Side-chain changes in a nanobody designed against glutathione synthetase

The target is bacterial glutathione synthetase.

Target sequence: MIKLGIVMDPIAHINIKKDSSFAMLLEAQRRGYELHYMEMADLYLNNGEARARTRLLSVEQNYDKWYEFGSEQDIALADLNVVTDA

Starting nanobody, numbered sequentially along the chain: QVQLQESGGGLVQAGGSLRLSCAASERTSNYLEAGWYRQAPGKEREFVATIYINGGTDYADSVKGRFTISRDNAKNTVYLQMNSLKPEDTAVYYCAAEKIEFFQFKLYWGQGTQVTVSS

Computed backbone of the complex, before any changes:
């Protein structure tokens, strides 16, 4: 199971027609990756260990409802394959 | 840019062994997968083996039981141990790795290393 950590701007505010992050999320989901959504403010250090409060993420090509959050987790970044836009 | 450099190819007699190495310019723990493809003269490039970021592996049927892929993240290197080599294994072997960059899946290739198996 690949756990992809996505650090991005708020997904509620993206334009799914042109945002490359959304195209990547759809493909990662099609591959069966577990999507762990976070924003920069969700990142923190605990005793030198990088961690984040993440939400499981599902996505759909639907202009009215393109995302849905699942369970919330506090997870070490070392347990994720983390990607950012920059 | 990701750069991949293969080494370890050469001439070997049938039944022999070789170990190929693929040195990466970035940490191998950053790749979603890394693996090997090969291309014999007059044939299309074909899949040989891959190792996923989680440590899972996959092999072409023609090499199962004879080839073993492994990874040493401390050395940023992926290995292909090739045992019981046959003349039909003769090919240029290419290292390939996939990662996400700028929210896009990117596939990178090495330049290839020649493996020749004499009968």
């Amino acid at each position: 199971m690949i756990k992809l950590g996505i650090v991005m701007d708020p997904i509620a505010h993206i334009n799914i027609k042109k945002d490359s992050s959304f195209a990547m999320l759809l493909e990662a989901q099609r591959r069966g990756y577990e999507l762990h959504y976070m924003e920069m403010a969700d990142l923190y250090l605990n005793n030198g260990e990088a961690r984040a409060r993440t939400r499981l993420l599902s996505v759909e090509q639907n202009y009215d409802k393109w995302y849905e959050f699942g369970s919330e987790q506090d997870i070490a970044l070392a347990d994720l394959n983390v990607v950012t836009d920059a | 840019q990701v750069q991949l450099q293969e080494s370890g190819g050469g001439l070997v007699q049938a039944g022999g062994s070789l170990r190929l190495s693929c040195a990466a310019s970035e940490r191998t723990s950053n790749y979603l997968e890394a693996g090997w493809y090969r291309q014999a003269p007059g044939k299309e490039r074909e899949f040989v083996a891959t190792i996923y970021i989680n440590g899972g592996t996959d092999y072409a049927d023609s090499v199962k039981g004879r080839f073993t892929i492994s990874r040493d993240n401390a050395k940023n290197t992926v290995y292909l141990q090739m045992n019981s080599l046959k003349p039909e294994d003769t090919a240029v072997y290419y290292c390939a790795a996939e990662k996400i960059e700028f929210f896009q899946f990117k596939l990178y290739w090495g330049q290839g290393t020649q493996v020749t198996v004499s009968s």

All structures, and all judgments of whether a change helps, harms or preserves binding, are computed rather than measured.

Against the target, the Asn54→Asp + Phe102→His form is predicted to perform better than the starting design. In the binder's CDR2, Asn54 only grazes target Met1, whereas Asp54 packs against it and hydrogen-bonds to its backbone. In CDR3, His102 remains peripheral, keeping a faint contact with target Ser20 and adding one with Asp85. The new hydrogen bond is a plausible cause, although neither change is tested alone. Both enter the running best.

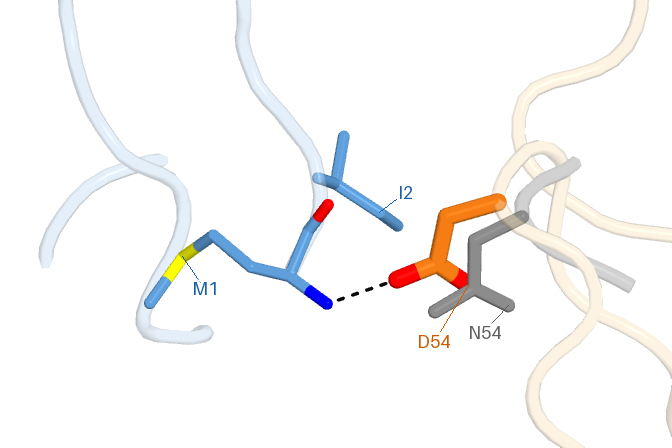
Asn54→Asp beside target Met1 and Ile2, with the old side chain gray, the new one orange and target residues blue. Each close-up shows one of several predicted models, with close polar atoms joined by dashes; the description keeps to bonds found in a majority of the models.

The Leu32→Phe + Phe103→Ile substitution sharply reduces predicted affinity and is dropped. Leu32 in CDR1 rests on target Tyr33, while Phe103 in CDR3 lies against target Ile6, Ser21, Met24, Val83, Thr84 and Asp85. The candidate cannot be placed reliably on the target, so its contacts are unknown. Isoleucine may underfill the ring's site, or the larger residue 32 may crowd its neighbors.

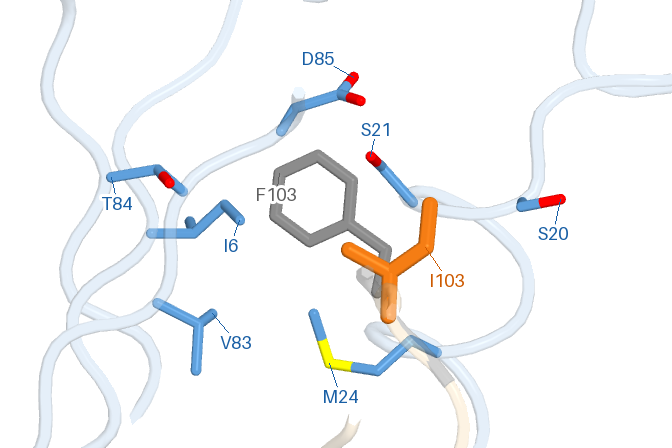
Phe103→Ile among target Ile6, Ser20, Ser21, Met24, Val83, Thr84 and Asp85.

In the presence of Glu98→Arg + Phe105→Gly, modelled binding appears greatly diminished, and the running best stands. In CDR3, Glu98 forms a salt bridge with target Arg31, and Phe105 covers target Met24, Glu27, Ala28 and Arg31 on a helix, along with nearby Tyr33. No dependable complex emerges for the candidate. It would set two positive charges together and strip the ring from the helix, and either could account for the loss.

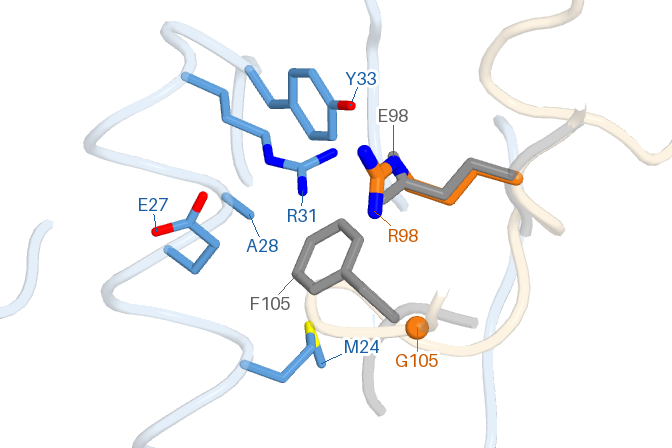
Glu98→Arg + Phe105→Gly laid onto the earlier pose, with target Met24, Glu27, Ala28, Arg31 and Tyr33.

Grafting Phe103→Tyr + Phe105→Leu onto the running best is expected to loosen its grip severely, and neither change is kept. The original rings both contact target Met24, and without them the binding arrangement is uncertain. Although the changes look conservative, tyrosine brings a hydroxyl into a partly nonpolar site, and leucine offers the helix less surface.

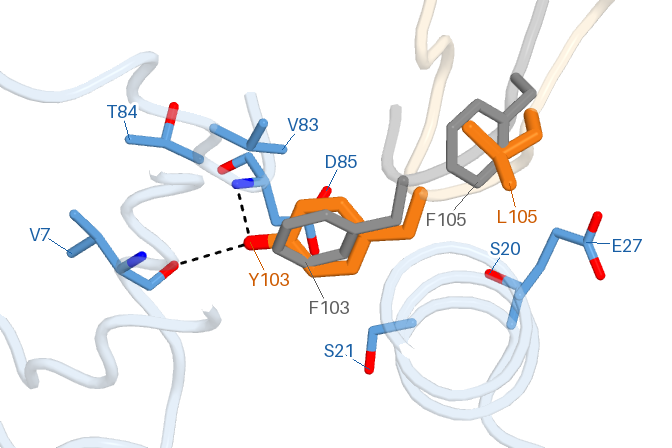
Phe103→Tyr + Phe105→Leu with target Val7, Ser20, Ser21, Glu27, Val83, Thr84 and Asp85.

With Ile100→Tyr + Phe105→Pro, the computed hold on the target loosens greatly, and the pair is discarded. Ile100 in CDR3 sits on a hydrophobic patch of target Leu4, Met24 and Val83. The candidate gives no trustworthy structure, but tyrosine may be too bulky for that patch, while proline removes the ring at 105 and constrains the loop's backbone.

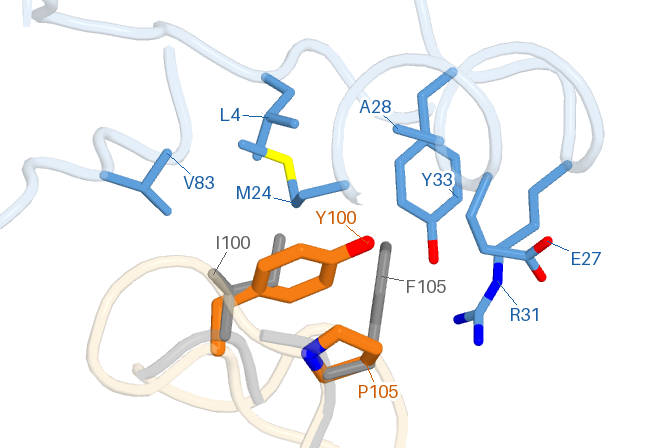
Ile100→Tyr + Phe105→Pro laid onto the earlier pose, with target Leu4, Met24, Glu27, Ala28, Arg31, Tyr33 and Val83.

If Ile53→Ser is engineered into this binder, the target is predicted to find it a tighter partner. Ile53 in CDR2 presses against target Ile2 and Asn81. Ser53 instead hydrogen-bonds to Asn81, and binder Leu32 gains contact with the same residue. A small polar side chain probably suits this amide and may leave room for CDR1 to settle closer. Ser53 is carried forward.

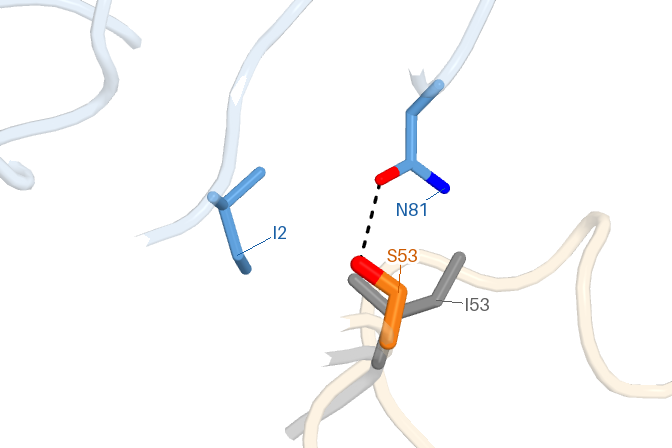
Ile53→Ser beside target Ile2 and Asn81.

The Tyr52→Ile + Asp54→Val form is computed to perform worse than the running best and is set aside. In CDR2, Ile52 keeps the tyrosine's contact with target Ile2 and adds Met1, but Val54 loses the hydrogen bond to target Met1 and only brushes it and Asp79. Binder Tyr31 gains a backbone hydrogen bond to target Asn81, and binder Leu32 reaches target Ile2. These gains do not compensate, which is consistent with a useful role for Asp54.

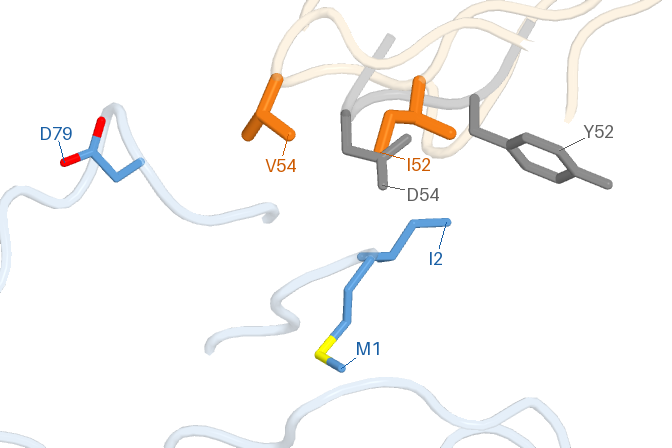
Tyr52→Ile + Asp54→Val near target Met1, Ile2 and Asp79.

The Asn30→Leu + Leu32→Phe substitution greatly reduces expected affinity and is not retained. In CDR1, Asn30 makes only glancing contact with target Asn81, while Leu32 fits against target Tyr33 and Asn81. The new contacts cannot be assigned with confidence. Both candidates carrying Phe32 fare badly, suggesting too little room for a ring, though each includes another change.

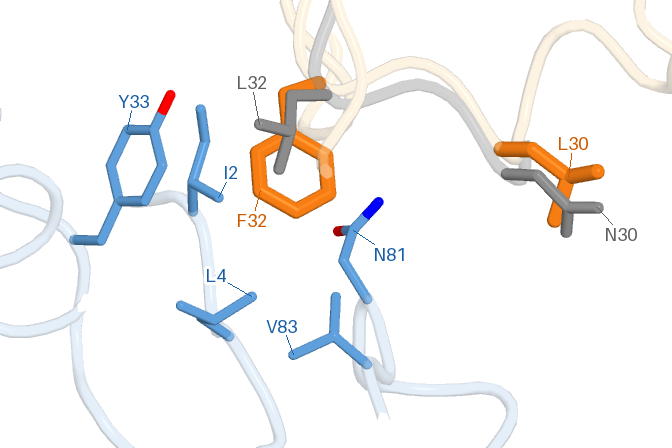
Asn30→Leu + Leu32→Phe with target Ile2, Leu4, Tyr33, Asn81 and Val83.

In the presence of Thr28→Leu + Leu107→Asp, modelled binding appears essentially unaffected. Neither position 28 in CDR1 nor 107 in CDR3 has a consistent target contact before or after, which probably explains why such different chemistry is tolerated. The running best stays as it is.

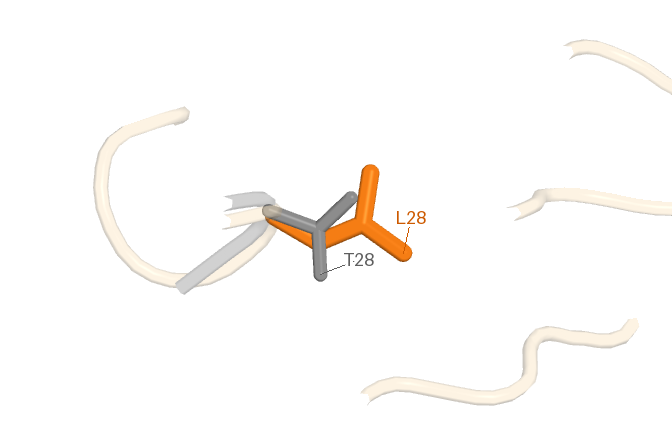
Thr28→Leu, with no target residue close enough to be drawn.

Grafting Ala34→Met + Ser53→Val onto the running best leaves its predicted grip about the same, and the pair is not adopted. Position 34 in CDR1 makes no steady contact in either form. Val53 trades the hydrogen bond to target Asn81 for packing against target Ile2, which binder Asp54 now also meets. The serine's hydrogen bond thus seems replaceable, and small size may matter as much as polarity.

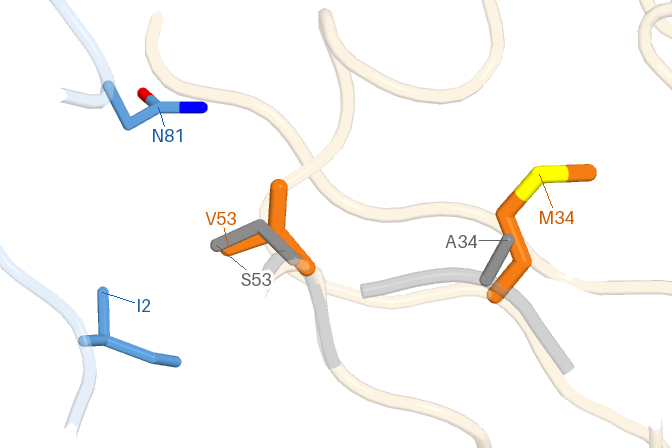
Ala34→Met + Ser53→Val with target Ile2 and Asn81.

With Ser53→Tyr + Phe103→Tyr, the binder's modelled hold loosens drastically, so the running best remains. Tyr53 gives up the hydrogen bond and spreads over target Ile2, Leu80 and Asn81. Tyr103 keeps most of the phenylalanine's contacts, meets target Ser20 and hydrogen-bonds to the backbone of Asp85, but no longer contacts Ile6. The hydroxyl may draw the ring away from the nonpolar part of its site, which would fit the earlier Tyr103 candidate, although bulk at 53 could also contribute.

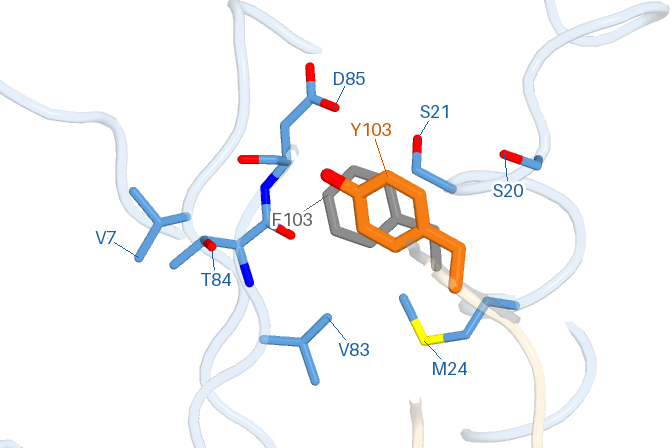
Phe103→Tyr among target Val7, Ser20, Ser21, Met24, Val83, Thr84 and Asp85.

If Tyr31→Phe + Tyr52→Lys is built into the binder, the target is expected to find it a tighter partner. In CDR1, Tyr31 scarcely reaches target Asn81, whereas Phe31 makes a backbone hydrogen bond to it. Lys52 preserves the contact with target Ile2, presumably through its aliphatic stem, and binder Asp54 also gains contact with Ile2. Similar gains appear in earlier candidates without an improvement, so the contacts do not fully explain the result. Both changes join the running best.

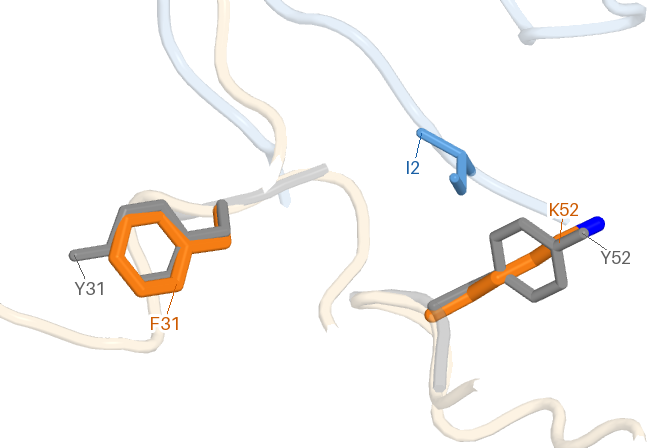
Tyr31→Phe + Tyr52→Lys with target Ile2.

Against the target, the Asn30→Ser form is predicted to perform on a par with the running best. Both small polar residues merely skim target Asn81, suggesting that this CDR1 side chain contributes little. Asn30 stays.

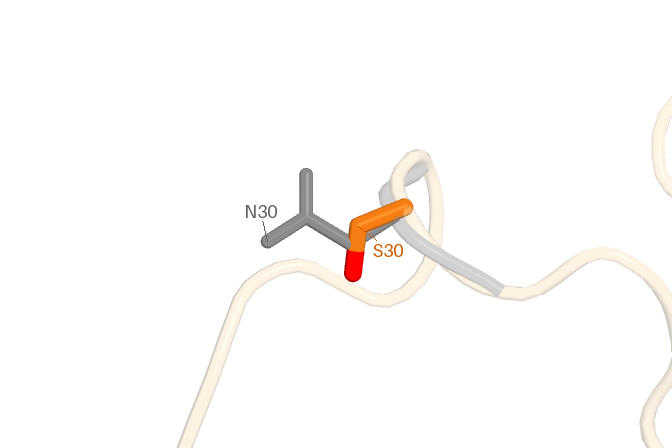
Asn30→Ser, with no target residue near enough to be shown.

The Ser53→Ile + His102→Phe substitution, which restores two starting residues, reduces computed affinity and is dropped. Ile53 leans on target Ile2 but cannot make the serine's hydrogen bond to Asn81. Phe102, like the histidine, only grazes target Ser20, Thr84 and Asp85, while binder Phe103 loses a contact with Ser20 that it has in the running best. The result agrees with the earlier advantage of serine over isoleucine at 53, without excluding an effect at 102.

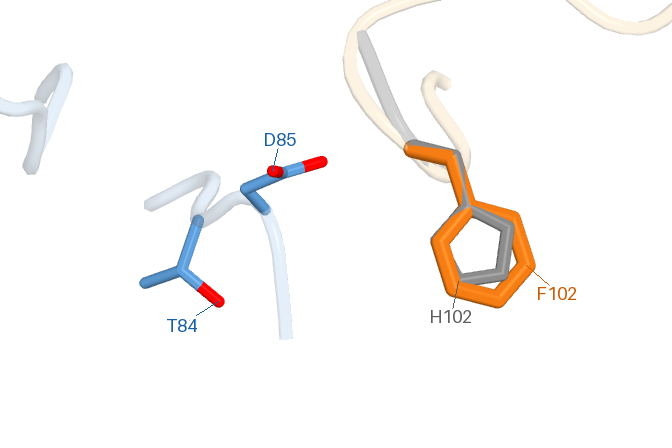
His102→Phe beside target Thr84 and Asp85.

In the presence of Ser29→Gly + Ile100→Met, predicted binding appears much diminished, and neither change is kept. Position 29 in CDR1 stays in marginal contact with target Asn81. Met100 retains target Met24 and Val83 but loses Leu4, and binder Phe103 exchanges target Ser20 for Met8. Flexible methionine probably fills the patch less well than branched isoleucine, though glycine may also make CDR1 more mobile.

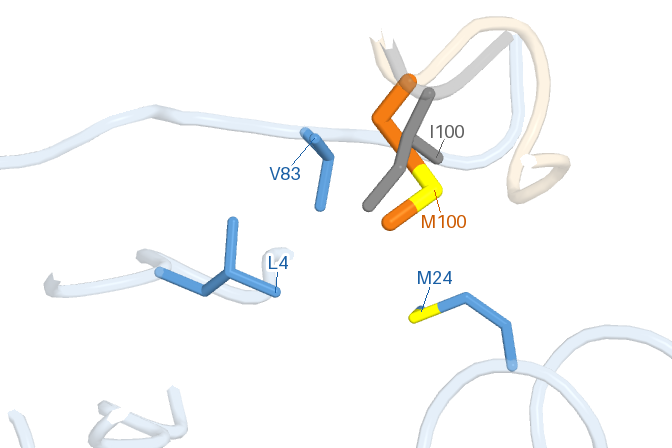
Ile100→Met with target Leu4, Met24 and Val83.

Grafting Ser53→Asn + Phe105→Arg onto the running best greatly loosens its expected grip, and the pair is discarded. The changes replace the serine bonded to target Asn81 and the ring lying along the target helix, and no reliable complex results. Arg105 would put a positive charge on a largely nonpolar surface beside target Arg31, a likely penalty, though the effect of Asn53 cannot be separated.

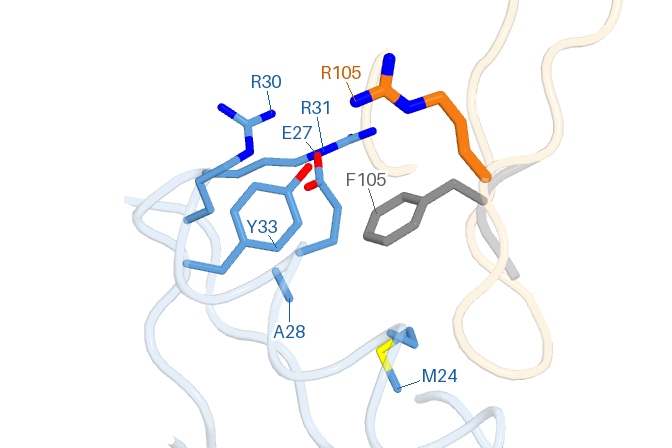
Phe105→Arg laid onto the earlier pose, with target Met24, Glu27, Ala28, Arg30, Arg31 and Tyr33.

The best design overall carries Tyr31→Phe + Tyr52→Lys + Ile53→Ser + Asn54→Asp + Phe102→His. It is predicted to bind far better than the starting nanobody, and its interface is modelled with confidence.

Final sequence: QVQLQESGGGLVQAGGSLRLSCAASERTSNFLEAGWYRQAPGKEREFVATIKSDGGTDYADSVKGRFTISRDNAKNTVYLQMNSLKPEDTAVYYCAAEKIEHFQFKLYWGQGTQVTVSS

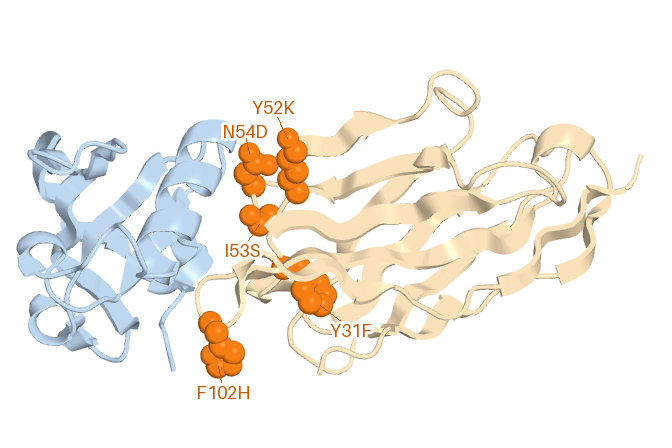
The whole final complex, with the target pale blue, the binder pale orange and side chains that differ from the start as orange spheres.

The predictions favor a binder built around a hydrophobic CDR3. Branched Ile100 covers target Leu4, Met24 and Val83, the ring of Phe103 reaches target Ile6, and the ring of Phe105 lies along the helix, where acidic Glu98 pairs with target Arg31. Leu32 adds a medium-sized aliphatic contact with target Tyr33 and Asn81. Every candidate altering one of these binder residues fares far worse, though always with two changes at once. At the edge, the predictions favor a small residue at 53, with serine hydrogen-bonding to target Asn81, as well as Asp54 at the backbone of target Met1 and Phe31 together with Lys52. Binder positions 28, 34 and 107 tolerate the replacements tried, and 30 accepts serine. The predictions argue against replacing Phe103 or Phe105, even with similar residues, exchanging Ile100 for methionine or tyrosine, adding bulk at 32 or 53, and placing positive charge near target Arg31.